# One Antibody Fv and a Bacterial DUF4258 Protein, Edit by Edit

The target is a bacterial DUF4258 domain-containing protein, and the binder is an antibody Fv made of VH and VL.

Target sequence: MPILSLKSARSKIREILQGGHSTVFPTVHCKERMIERNVQMDDLLHLLFWGTVEHGQELDDKAQNIFRVTGGDIEGEPLIVVVQIVIEDNRLNCISVF

Starting design: VH: QVQLQESGPGLVKPSETLSLTCAVSGYSVSSIPYLGWIRQPPGKGLEWIGSILLRGSTYYNPSLKSRVTISVDTSKNQFSLKLSSVTAADTAVYYCAGVDTTSSGLSNWGQGTLVTVSS VL: QSVLTQPPSVSAAPGQKVTISCSGSSSNIGNYYVSWYQQLPGTAPKRLIYDNSDRASGIPDRFSGSKSGTSATLGITGLQTGDEADYYCGTQGSGSTWVFGGGTKLEIK

Everything below is computed, not measured: a model predicted the structures, and its own scoring of the interface, not a laboratory assay, settled each outcome. Residues are numbered sequentially along each chain.

## 1. VH p.Ser103Asp, VL p.Tyr32His and VL p.Gln92Phe

The first mutant carried an edit in each of three loops. In CDR-H3, VH Ser103 made a backbone hydrogen bond to target Arg14. In CDR-L1, VL Tyr32 packed against target Trp50, Gly51 and Gly71, and its side chain hydrogen-bonded to target His46 and the backbone of Gly72. In CDR-L3, VL Gln92 rested on target Trp50.

Together, the edits are expected to hurt binding, so the starting design remained the best design so far. The model did not place the mutant reliably enough for its new contacts to be read. Losing the tyrosine's mix of aromatic surface and hydroxyl may have contributed, but the edits cannot be separated here.

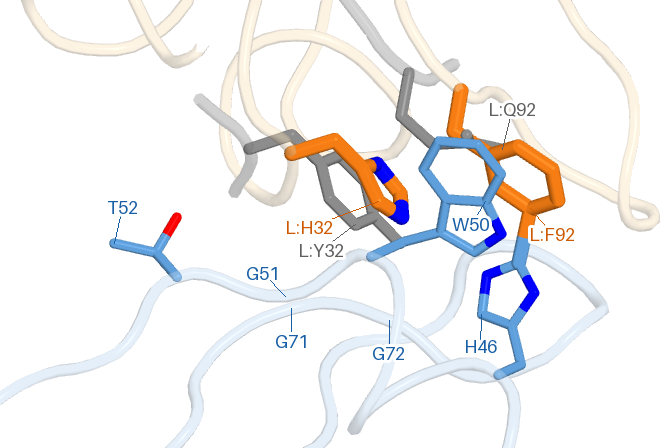
Close-up of VL p.Tyr32His and p.Gln92Phe near target His46, Trp50, Gly51, Thr52, Gly71 and Gly72, with old side chains in gray, new ones in orange and target residues in blue. In every panel, a dashed line is a polar contact in that particular model; some don't hold up in repeat predictions, and the text doesn't count them.

## 2. VL p.Asn31Tyr

VL Asn31, in CDR-L1, made a backbone hydrogen bond to target Thr52 and packed on target Gly71. The edit put a large aromatic side chain there.

This mutant is expected to be a much stronger binder, and it became the best design so far. Tyr31 kept the backbone bond to Thr52, packed on both Gly71 and Gly72, and gained a side-chain hydrogen bond to the backbone of target Gly76. The likely reason is that tyrosine offers more surface than asparagine while still carrying a polar group.

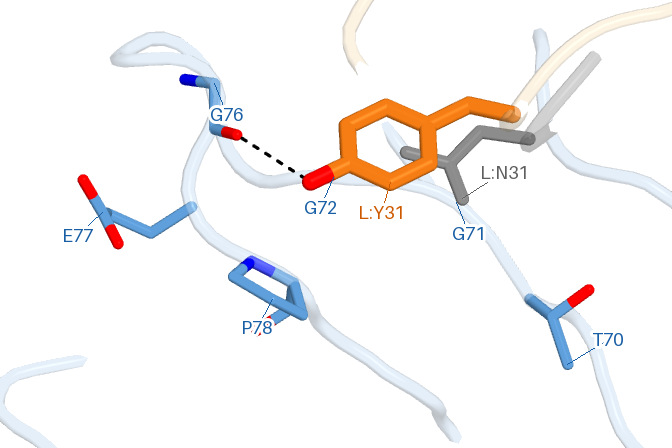
Close-up of VL p.Asn31Tyr beside target Thr70, Gly71, Gly72, Gly76, Glu77 and Pro78.

## 3. VH p.Leu53Phe, VH p.Ser57Tyr and VL p.Gln92Arg

Two of these edits fell in CDR-H2, where VH Leu53 packed on target Phe49 and VH Ser57 had no steady contact. The other was in CDR-L3, where VL Gln92 packed on target His46 and Trp50 and hydrogen-bonded to Trp50.

The modelled interface improved, and this mutant became the best design so far. Phe53 packed on target Leu45, Phe49 and Trp50, Tyr57 reached Asp42 and Leu45, and Arg92 kept its packing on Trp50. Added aromatic surface over a greasy helix face is a plausible cause, though the gain belongs to the set and not to any one edit.

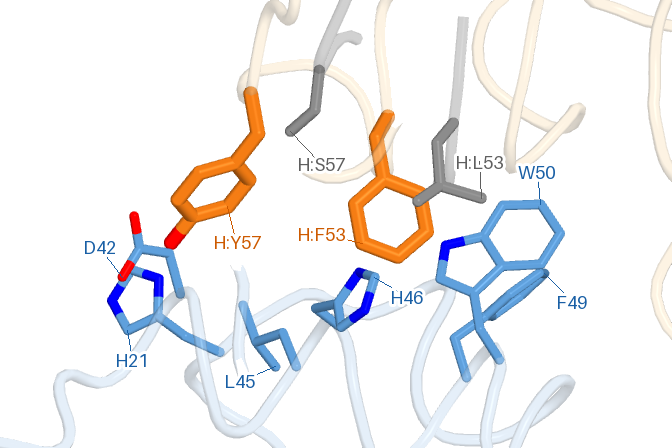
Close-up of VH p.Leu53Phe and p.Ser57Tyr near target His21, Asp42, Leu45, His46, Phe49 and Trp50.

## 4. VH p.Phe53Asp

This edit returned to CDR-H2 alone, replacing the phenylalanine that packed on target Leu45, Phe49 and Trp50 with a small, negatively charged aspartate.

The mutant is expected to be a far weaker binder, and the best design so far was kept. Its predicted placement was too uncertain to show what Asp53 touches. The probable problem is a charge set against a hydrophobic patch that had been covered by an aromatic ring.

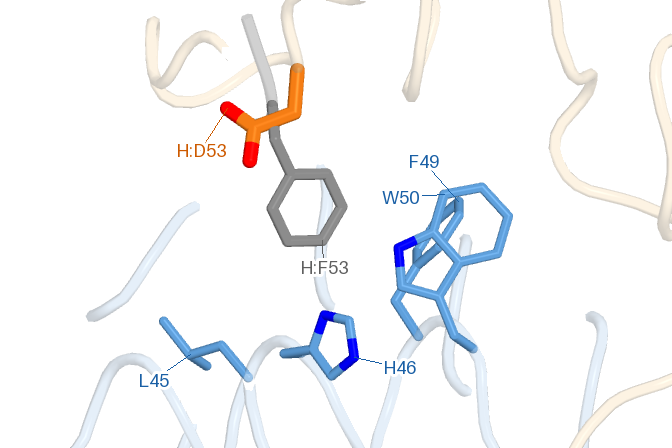
Close-up of VH p.Phe53Asp by target Leu45, His46, Phe49 and Trp50.

## 5. VH p.Ser103Asp

Here an edit from the first mutant was tried alone. VH Ser103, in CDR-H3, held target Arg14 through a backbone hydrogen bond, and an acid so close to an arginine might look attractive on paper.

The edit is expected to hurt, so the best design so far did not change. Asp103 kept the backbone bond to Arg14, but no salt bridge appeared. Next to it, the backbone hydrogen bond of VH Thr102 moved from target Arg10 to Ser11. These contacts do not clearly explain the poorer prediction.

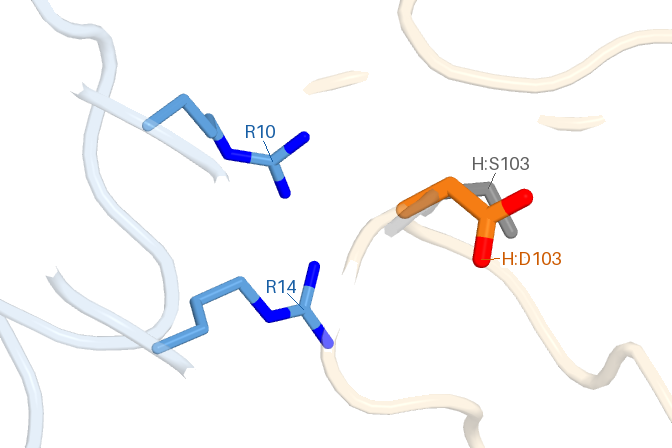
Close-up of VH p.Ser103Asp with target Arg10 and Arg14.

## 6. VH p.Pro33Glu, VH p.Thr101Ser and VL p.Gly95Leu

VH Pro33, in CDR-H1, packed on target Phe49. VH Thr101, in CDR-H3, lay against target Arg14 and Glu15. VL Gly95, in CDR-L3, shared a backbone-to-backbone hydrogen bond with target Ile74.

With all three edits in place, the modelled interface deteriorated badly, and the mutant was set aside. Glu33 did gain a hydrogen bond to target Gln18 and still packed on Phe49. Ser101 kept only slight contact with Ser11 and Arg14, while Leu95 preserved the bond to Ile74. A charged residue beside Phe49 may be costly, but this combination cannot show which edit did the damage.

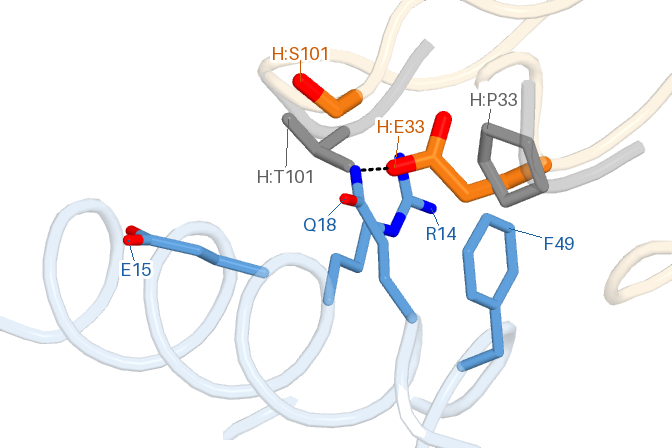
Close-up of VH p.Thr101Ser and p.Pro33Glu near target Arg14, Glu15, Gln18 and Phe49.

## 7. VH p.Tyr34Lys, VH p.Phe53Pro and VL p.Ser27Val

VH Tyr34, in CDR-H1, packed on target Trp50, and VH Phe53, in CDR-H2, covered Leu45, Phe49 and Trp50. VL Ser27, in CDR-L1, made only glancing contact with target Gly76.

The mutant is expected to be a far weaker binder than the best design so far, which was retained. No trustworthy placement emerged, so the new contacts are unknown. The removal of two aromatic side chains from the area around Trp50 is a likely factor, although the edits were not tested apart.

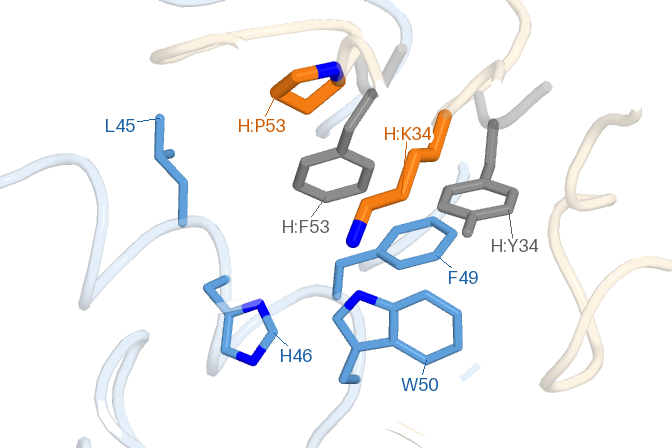
Close-up of VH p.Phe53Pro and p.Tyr34Lys around target Leu45, His46, Phe49 and Trp50.

## 8. VL p.Tyr32Phe

Tyrosine and phenylalanine differ by a single hydroxyl. VL Tyr32, in CDR-L1, used its side chain to hydrogen-bond with target His46 and the backbone of Gly72, while its ring packed on Trp50 and Gly51.

Removing the hydroxyl is expected to hurt, and the best design so far stood. Phe32 still packed on His46, Trp50, Gly51 and Gly72, but both side-chain hydrogen bonds were gone. The ring alone therefore seems not to be enough here.

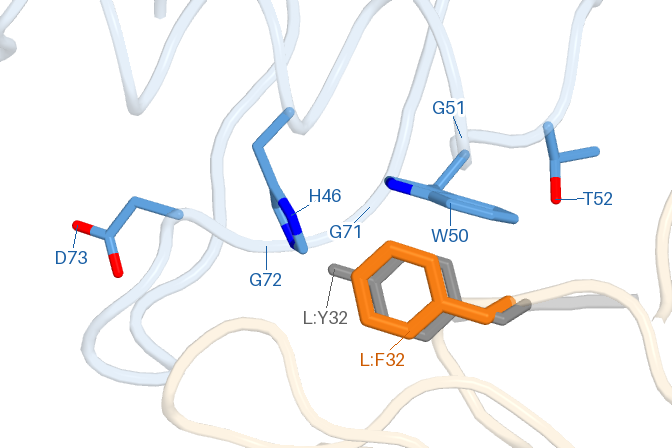
Close-up of VL p.Tyr32Phe near target His46, Trp50, Gly51, Thr52, Gly71, Gly72 and Asp73.

## 9. VH p.Thr101Pro

VH Thr101, in CDR-H3, packed on target Arg14 and Glu15. Proline removes its hydroxyl and stiffens the backbone.

The predicted change was negligible, and the best design so far was not replaced. Pro101 packed on target Gln18 instead. Backbone hydrogen bonds from VH Thr102 to Arg10 and VH Ser103 to Arg14 disappeared, while VL Asp51 gained a salt bridge with Arg14. These losses and gains may roughly offset each other.

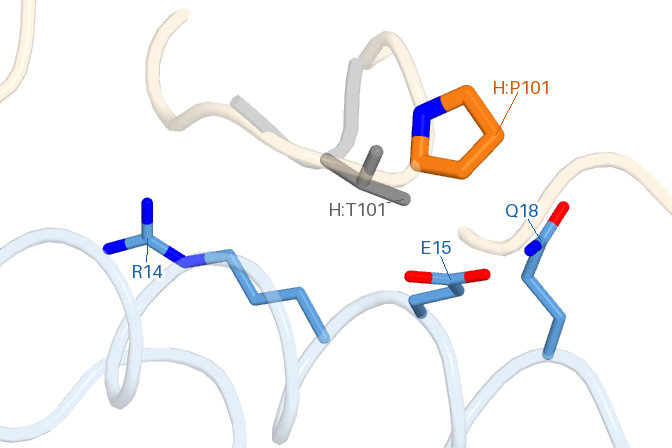
Close-up of VH p.Thr101Pro beside target Arg14, Glu15 and Gln18.

## 10. VH p.Leu54Gly

VH Leu54, in CDR-H2, packed on target Leu17. Glycine removes the side chain altogether.

This edit is expected to hurt severely, leaving the best design so far in place. Gly54 had no steady contact with the target. Nearby, VH Tyr57 left Leu45 for a hydrogen bond to Asp42 and packing on Ile74, and VH Thr101 lost Arg14 and Glu15. The loss of a hydrophobic side chain probably matters, and glycine's extra flexibility may add to it.

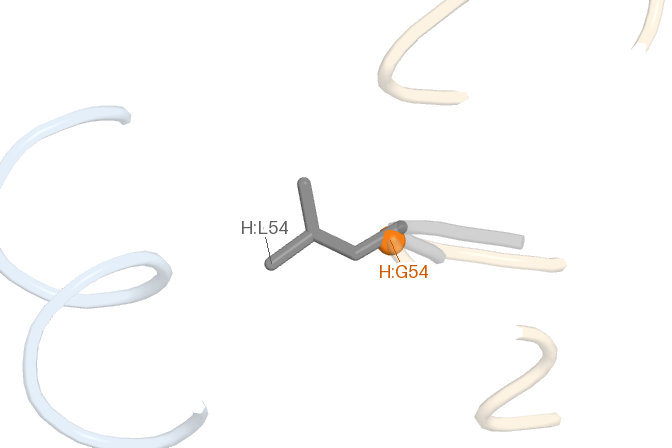
Close-up of VH p.Leu54Gly, with the old binder laid onto the new pose and no target residue close enough to be drawn.

## 11. VL p.Trp98Tyr

VL Trp98, in CDR-L3, packed on target Trp50. The edit kept an aromatic ring but a smaller one.

The mutant is expected to be a weaker binder, so the best design so far carried on. Tyr98 made no steady contact with the target, and the packing on Trp50 was lost. Tyrosine's smaller surface is the simplest explanation.

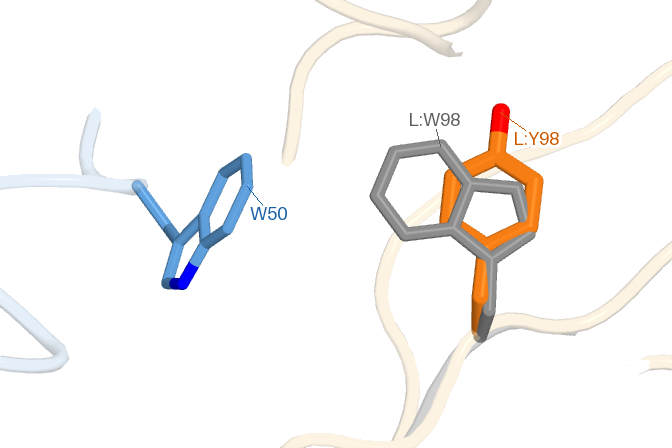
Close-up of VL p.Trp98Tyr and target Trp50.

## 12. VL p.Asp51Leu

VL Asp51, in CDR-L2, formed a salt bridge with target Arg10. Leucine is of similar size but carries no charge.

The modelled interface deteriorated sharply, and the edit was not kept. The new pose was too uncertain to interpret, but a leucine cannot form the salt bridge, which would leave Arg10 without that partner.

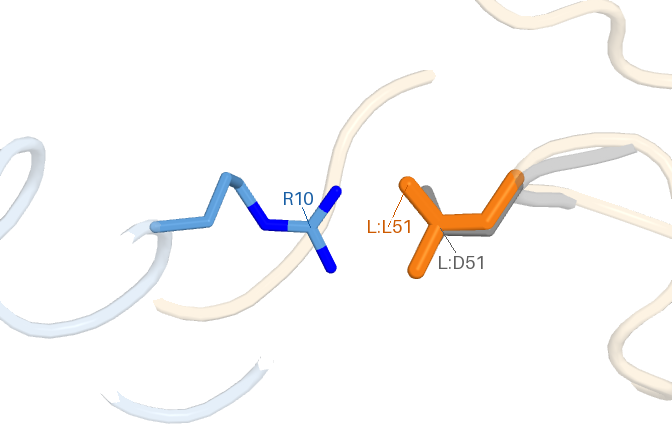
Close-up of VL p.Asp51Leu near target Arg10, with the mutant laid onto the earlier design's pose.

## 13. VL p.Tyr32Arg

This edit placed a long, positively charged side chain at the CDR-L1 position where VL Tyr32 packed on target Trp50 and Gly51 and hydrogen-bonded to His46 and the backbone of Gly72.

It is expected to be much the weaker binder, and the best design so far held its place. Arg32 hydrogen-bonded to the backbone of target Asp73, but the former contacts were gone. VL Tyr31 also lost its backbone bond to Thr52. One new polar contact apparently did not make up for the missing aromatic ring.

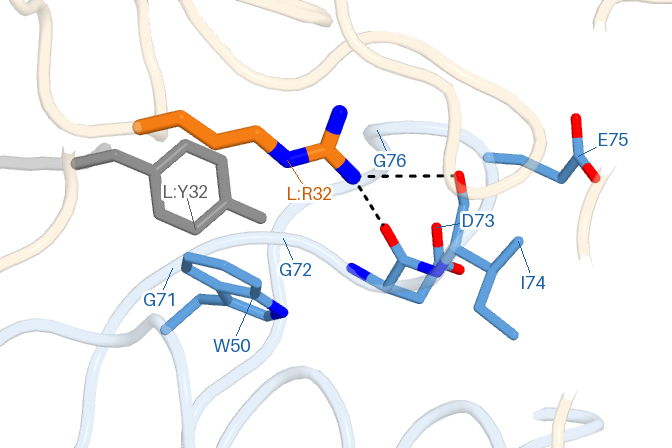
Close-up of VL p.Tyr32Arg near target Trp50, Gly71, Gly72, Asp73, Ile74, Glu75 and Gly76.

## 14. VH p.Arg55Thr, VH p.Thr101Tyr and VL p.Tyr31Ser

VH Arg55, in CDR-H2, hydrogen-bonded through its side chain to the backbone of target Gln18. VH Thr101, in CDR-H3, packed on Arg14 and Glu15. VL Tyr31, in CDR-L1, packed on Gly71 and Gly72 and bonded to the backbones of Thr52 and Gly76.

As a group, the edits are expected to hurt, and the best design so far remained. Tyr101 spread across Arg14, Leu17, Gln18 and Phe49, and Thr55 packed on Asp42 and Leu45. Ser31, however, kept only the bond to Thr52. The lost tyrosine surface may outweigh the new contacts, but the mutant does not isolate it.

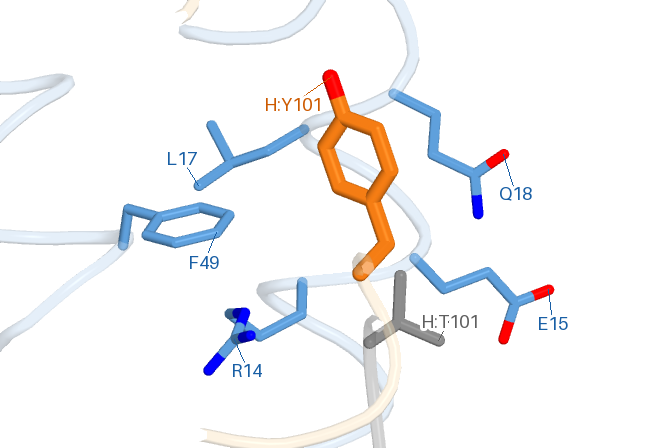
Close-up of VH p.Thr101Tyr near target Arg14, Glu15, Leu17, Gln18 and Phe49.

## 15. VL p.Tyr33Gln, VL p.Ser94Phe and VL p.Gly95Ile

VL Tyr33, in CDR-L1, packed on target Thr52 and hydrogen-bonded through its side chain to the backbone of Val53. In CDR-L3, VL Ser94 lightly brushed Ile74, Glu75 and Gly76, and VL Gly95 shared its backbone bond with Ile74.

The mutant is expected to be far weaker, so it was not carried forward. Phe94 packed on Glu75 and Gly76, and Ile95 kept its backbone bond, but Gln33 had only faint contact with Trp50 and Thr52. Hydrogen bonds from neighbouring VL Tyr31, Tyr32 and Ser96 also vanished. Losing the aromatic ring at position 33 may be part of the cause, with the other edits still in question.

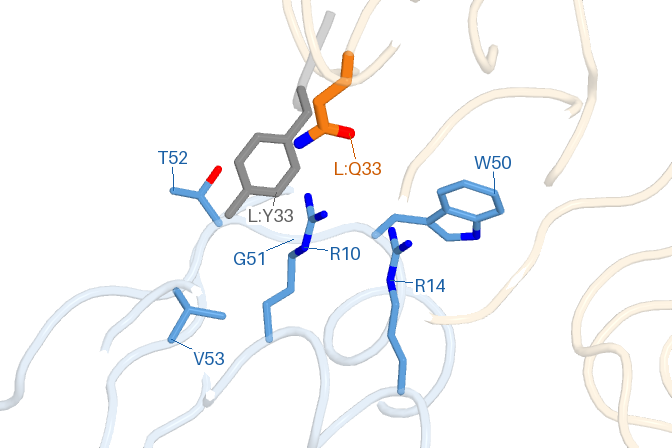
Close-up of VL p.Tyr33Gln near target Arg10, Arg14, Trp50, Gly51, Thr52 and Val53.

## 16. VL p.Tyr33Phe

Now VL Tyr33 was edited alone, keeping the ring and removing the hydroxyl that let its side chain hydrogen-bond to the backbone of target Val53.

The edit is expected to hurt, and the best design so far was unchanged. Phe33 made only weak contact with Arg10 and Thr52, and VL Tyr31 lost its backbone bond to Thr52. The missing hydroxyl is the likely source of the trouble.

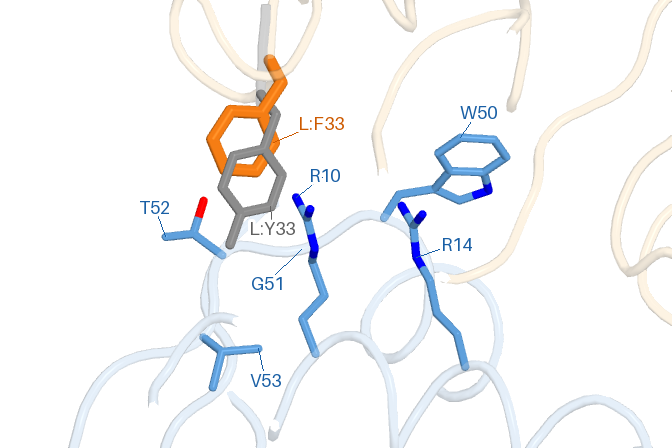
Close-up of VL p.Tyr33Phe near target Arg10, Arg14, Trp50, Gly51, Thr52 and Val53.

## 17. VL p.Ser96Tyr

VL Ser96, in CDR-L3, hydrogen-bonded to target His46. The edit exchanged this small polar residue for a large aromatic one that also has a hydroxyl.

The mutant is expected to be a stronger binder and became the best design so far. Tyr96 hydrogen-bonded to target Asp43 and packed on Asp43, His46, Asp73 and Ile74. Some VH packing was lost, including that of Leu54 on Leu17. The wider reach of tyrosine probably more than compensated.

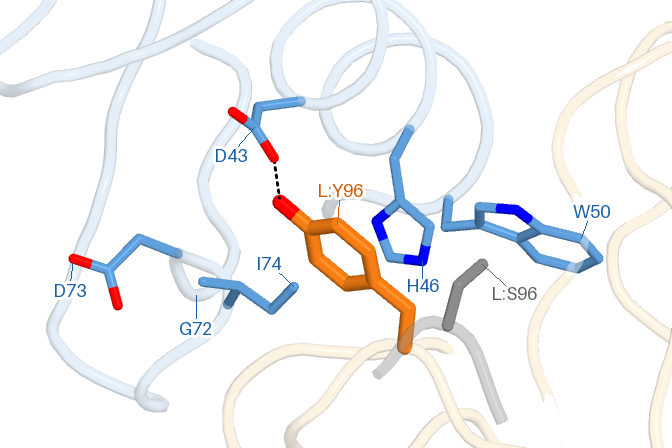
Close-up of VL p.Ser96Tyr among target Asp43, His46, Trp50, Gly72, Asp73 and Ile74.

## The overall best

The last mutant is the overall best, and is predicted to bind far more strongly than the starting design. It combines VL p.Asn31Tyr, VH p.Leu53Phe, VH p.Ser57Tyr, VL p.Gln92Arg and VL p.Ser96Tyr.

Final design: VH: QVQLQESGPGLVKPSETLSLTCAVSGYSVSSIPYLGWIRQPPGKGLEWIGSIFLRGYTYYNPSLKSRVTISVDTSKNQFSLKLSSVTAADTAVYYCAGVDTTSSGLSNWGQGTLVTVSS VL: QSVLTQPPSVSAAPGQKVTISCSGSSSNIGYYYVSWYQQLPGTAPKRLIYDNSDRASGIPDRFSGSKSGTSATLGITGLQTGDEADYYCGTRGSGYTWVFGGGTKLEIK

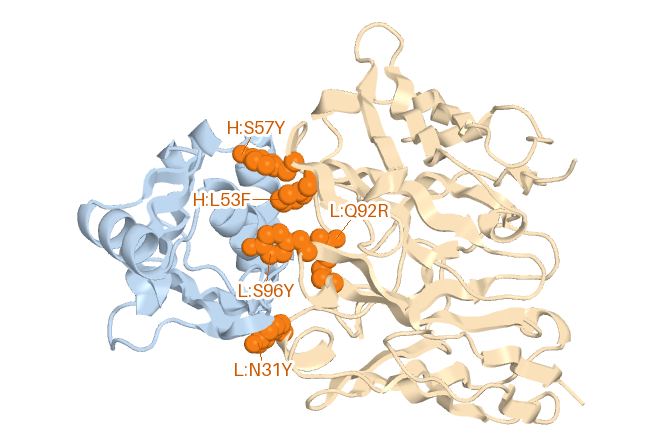
The whole final complex, with the target in pale blue, the binder in pale orange and the side chains that differ from the start as orange spheres.

## What this target wants from a binder

The predictions favor aromatic side chains around target Leu45, Phe49 and Trp50. VL Trp98 is best left as tryptophan, and VH position 53 suits phenylalanine, while aspartate there is strongly disfavored. VH Leu54 should stay hydrophobic, not become glycine. VH Tyr57 and VL Arg92 arrived in a favorable group, so their separate worth is unknown.

Along CDR-L1, tyrosine is favored at VL positions 31, 32 and 33. At 32 and 33, even phenylalanine is predicted to be worse, which suggests that ring and hydroxyl both count. Tyrosine also suits VL position 96, where it reaches Asp43 and Ile74.

Near the target's basic residues, VL Asp51 should keep its negative charge to pair with Arg10 and, in the final model, Arg14. That does not make every nearby acid useful: aspartate at VH position 103 is predicted to hurt. VH position 101 seems more tolerant, since proline changed little there.

What to avoid, then, is charge on the hydrophobic patch, loss of the CDR-L1 tyrosine hydroxyls and loss of the acid facing Arg10. The poor results for VH p.Pro33Glu, VH p.Tyr34Lys and changes at VL Gly95 came only in combinations, so they call for caution and not a firm rule.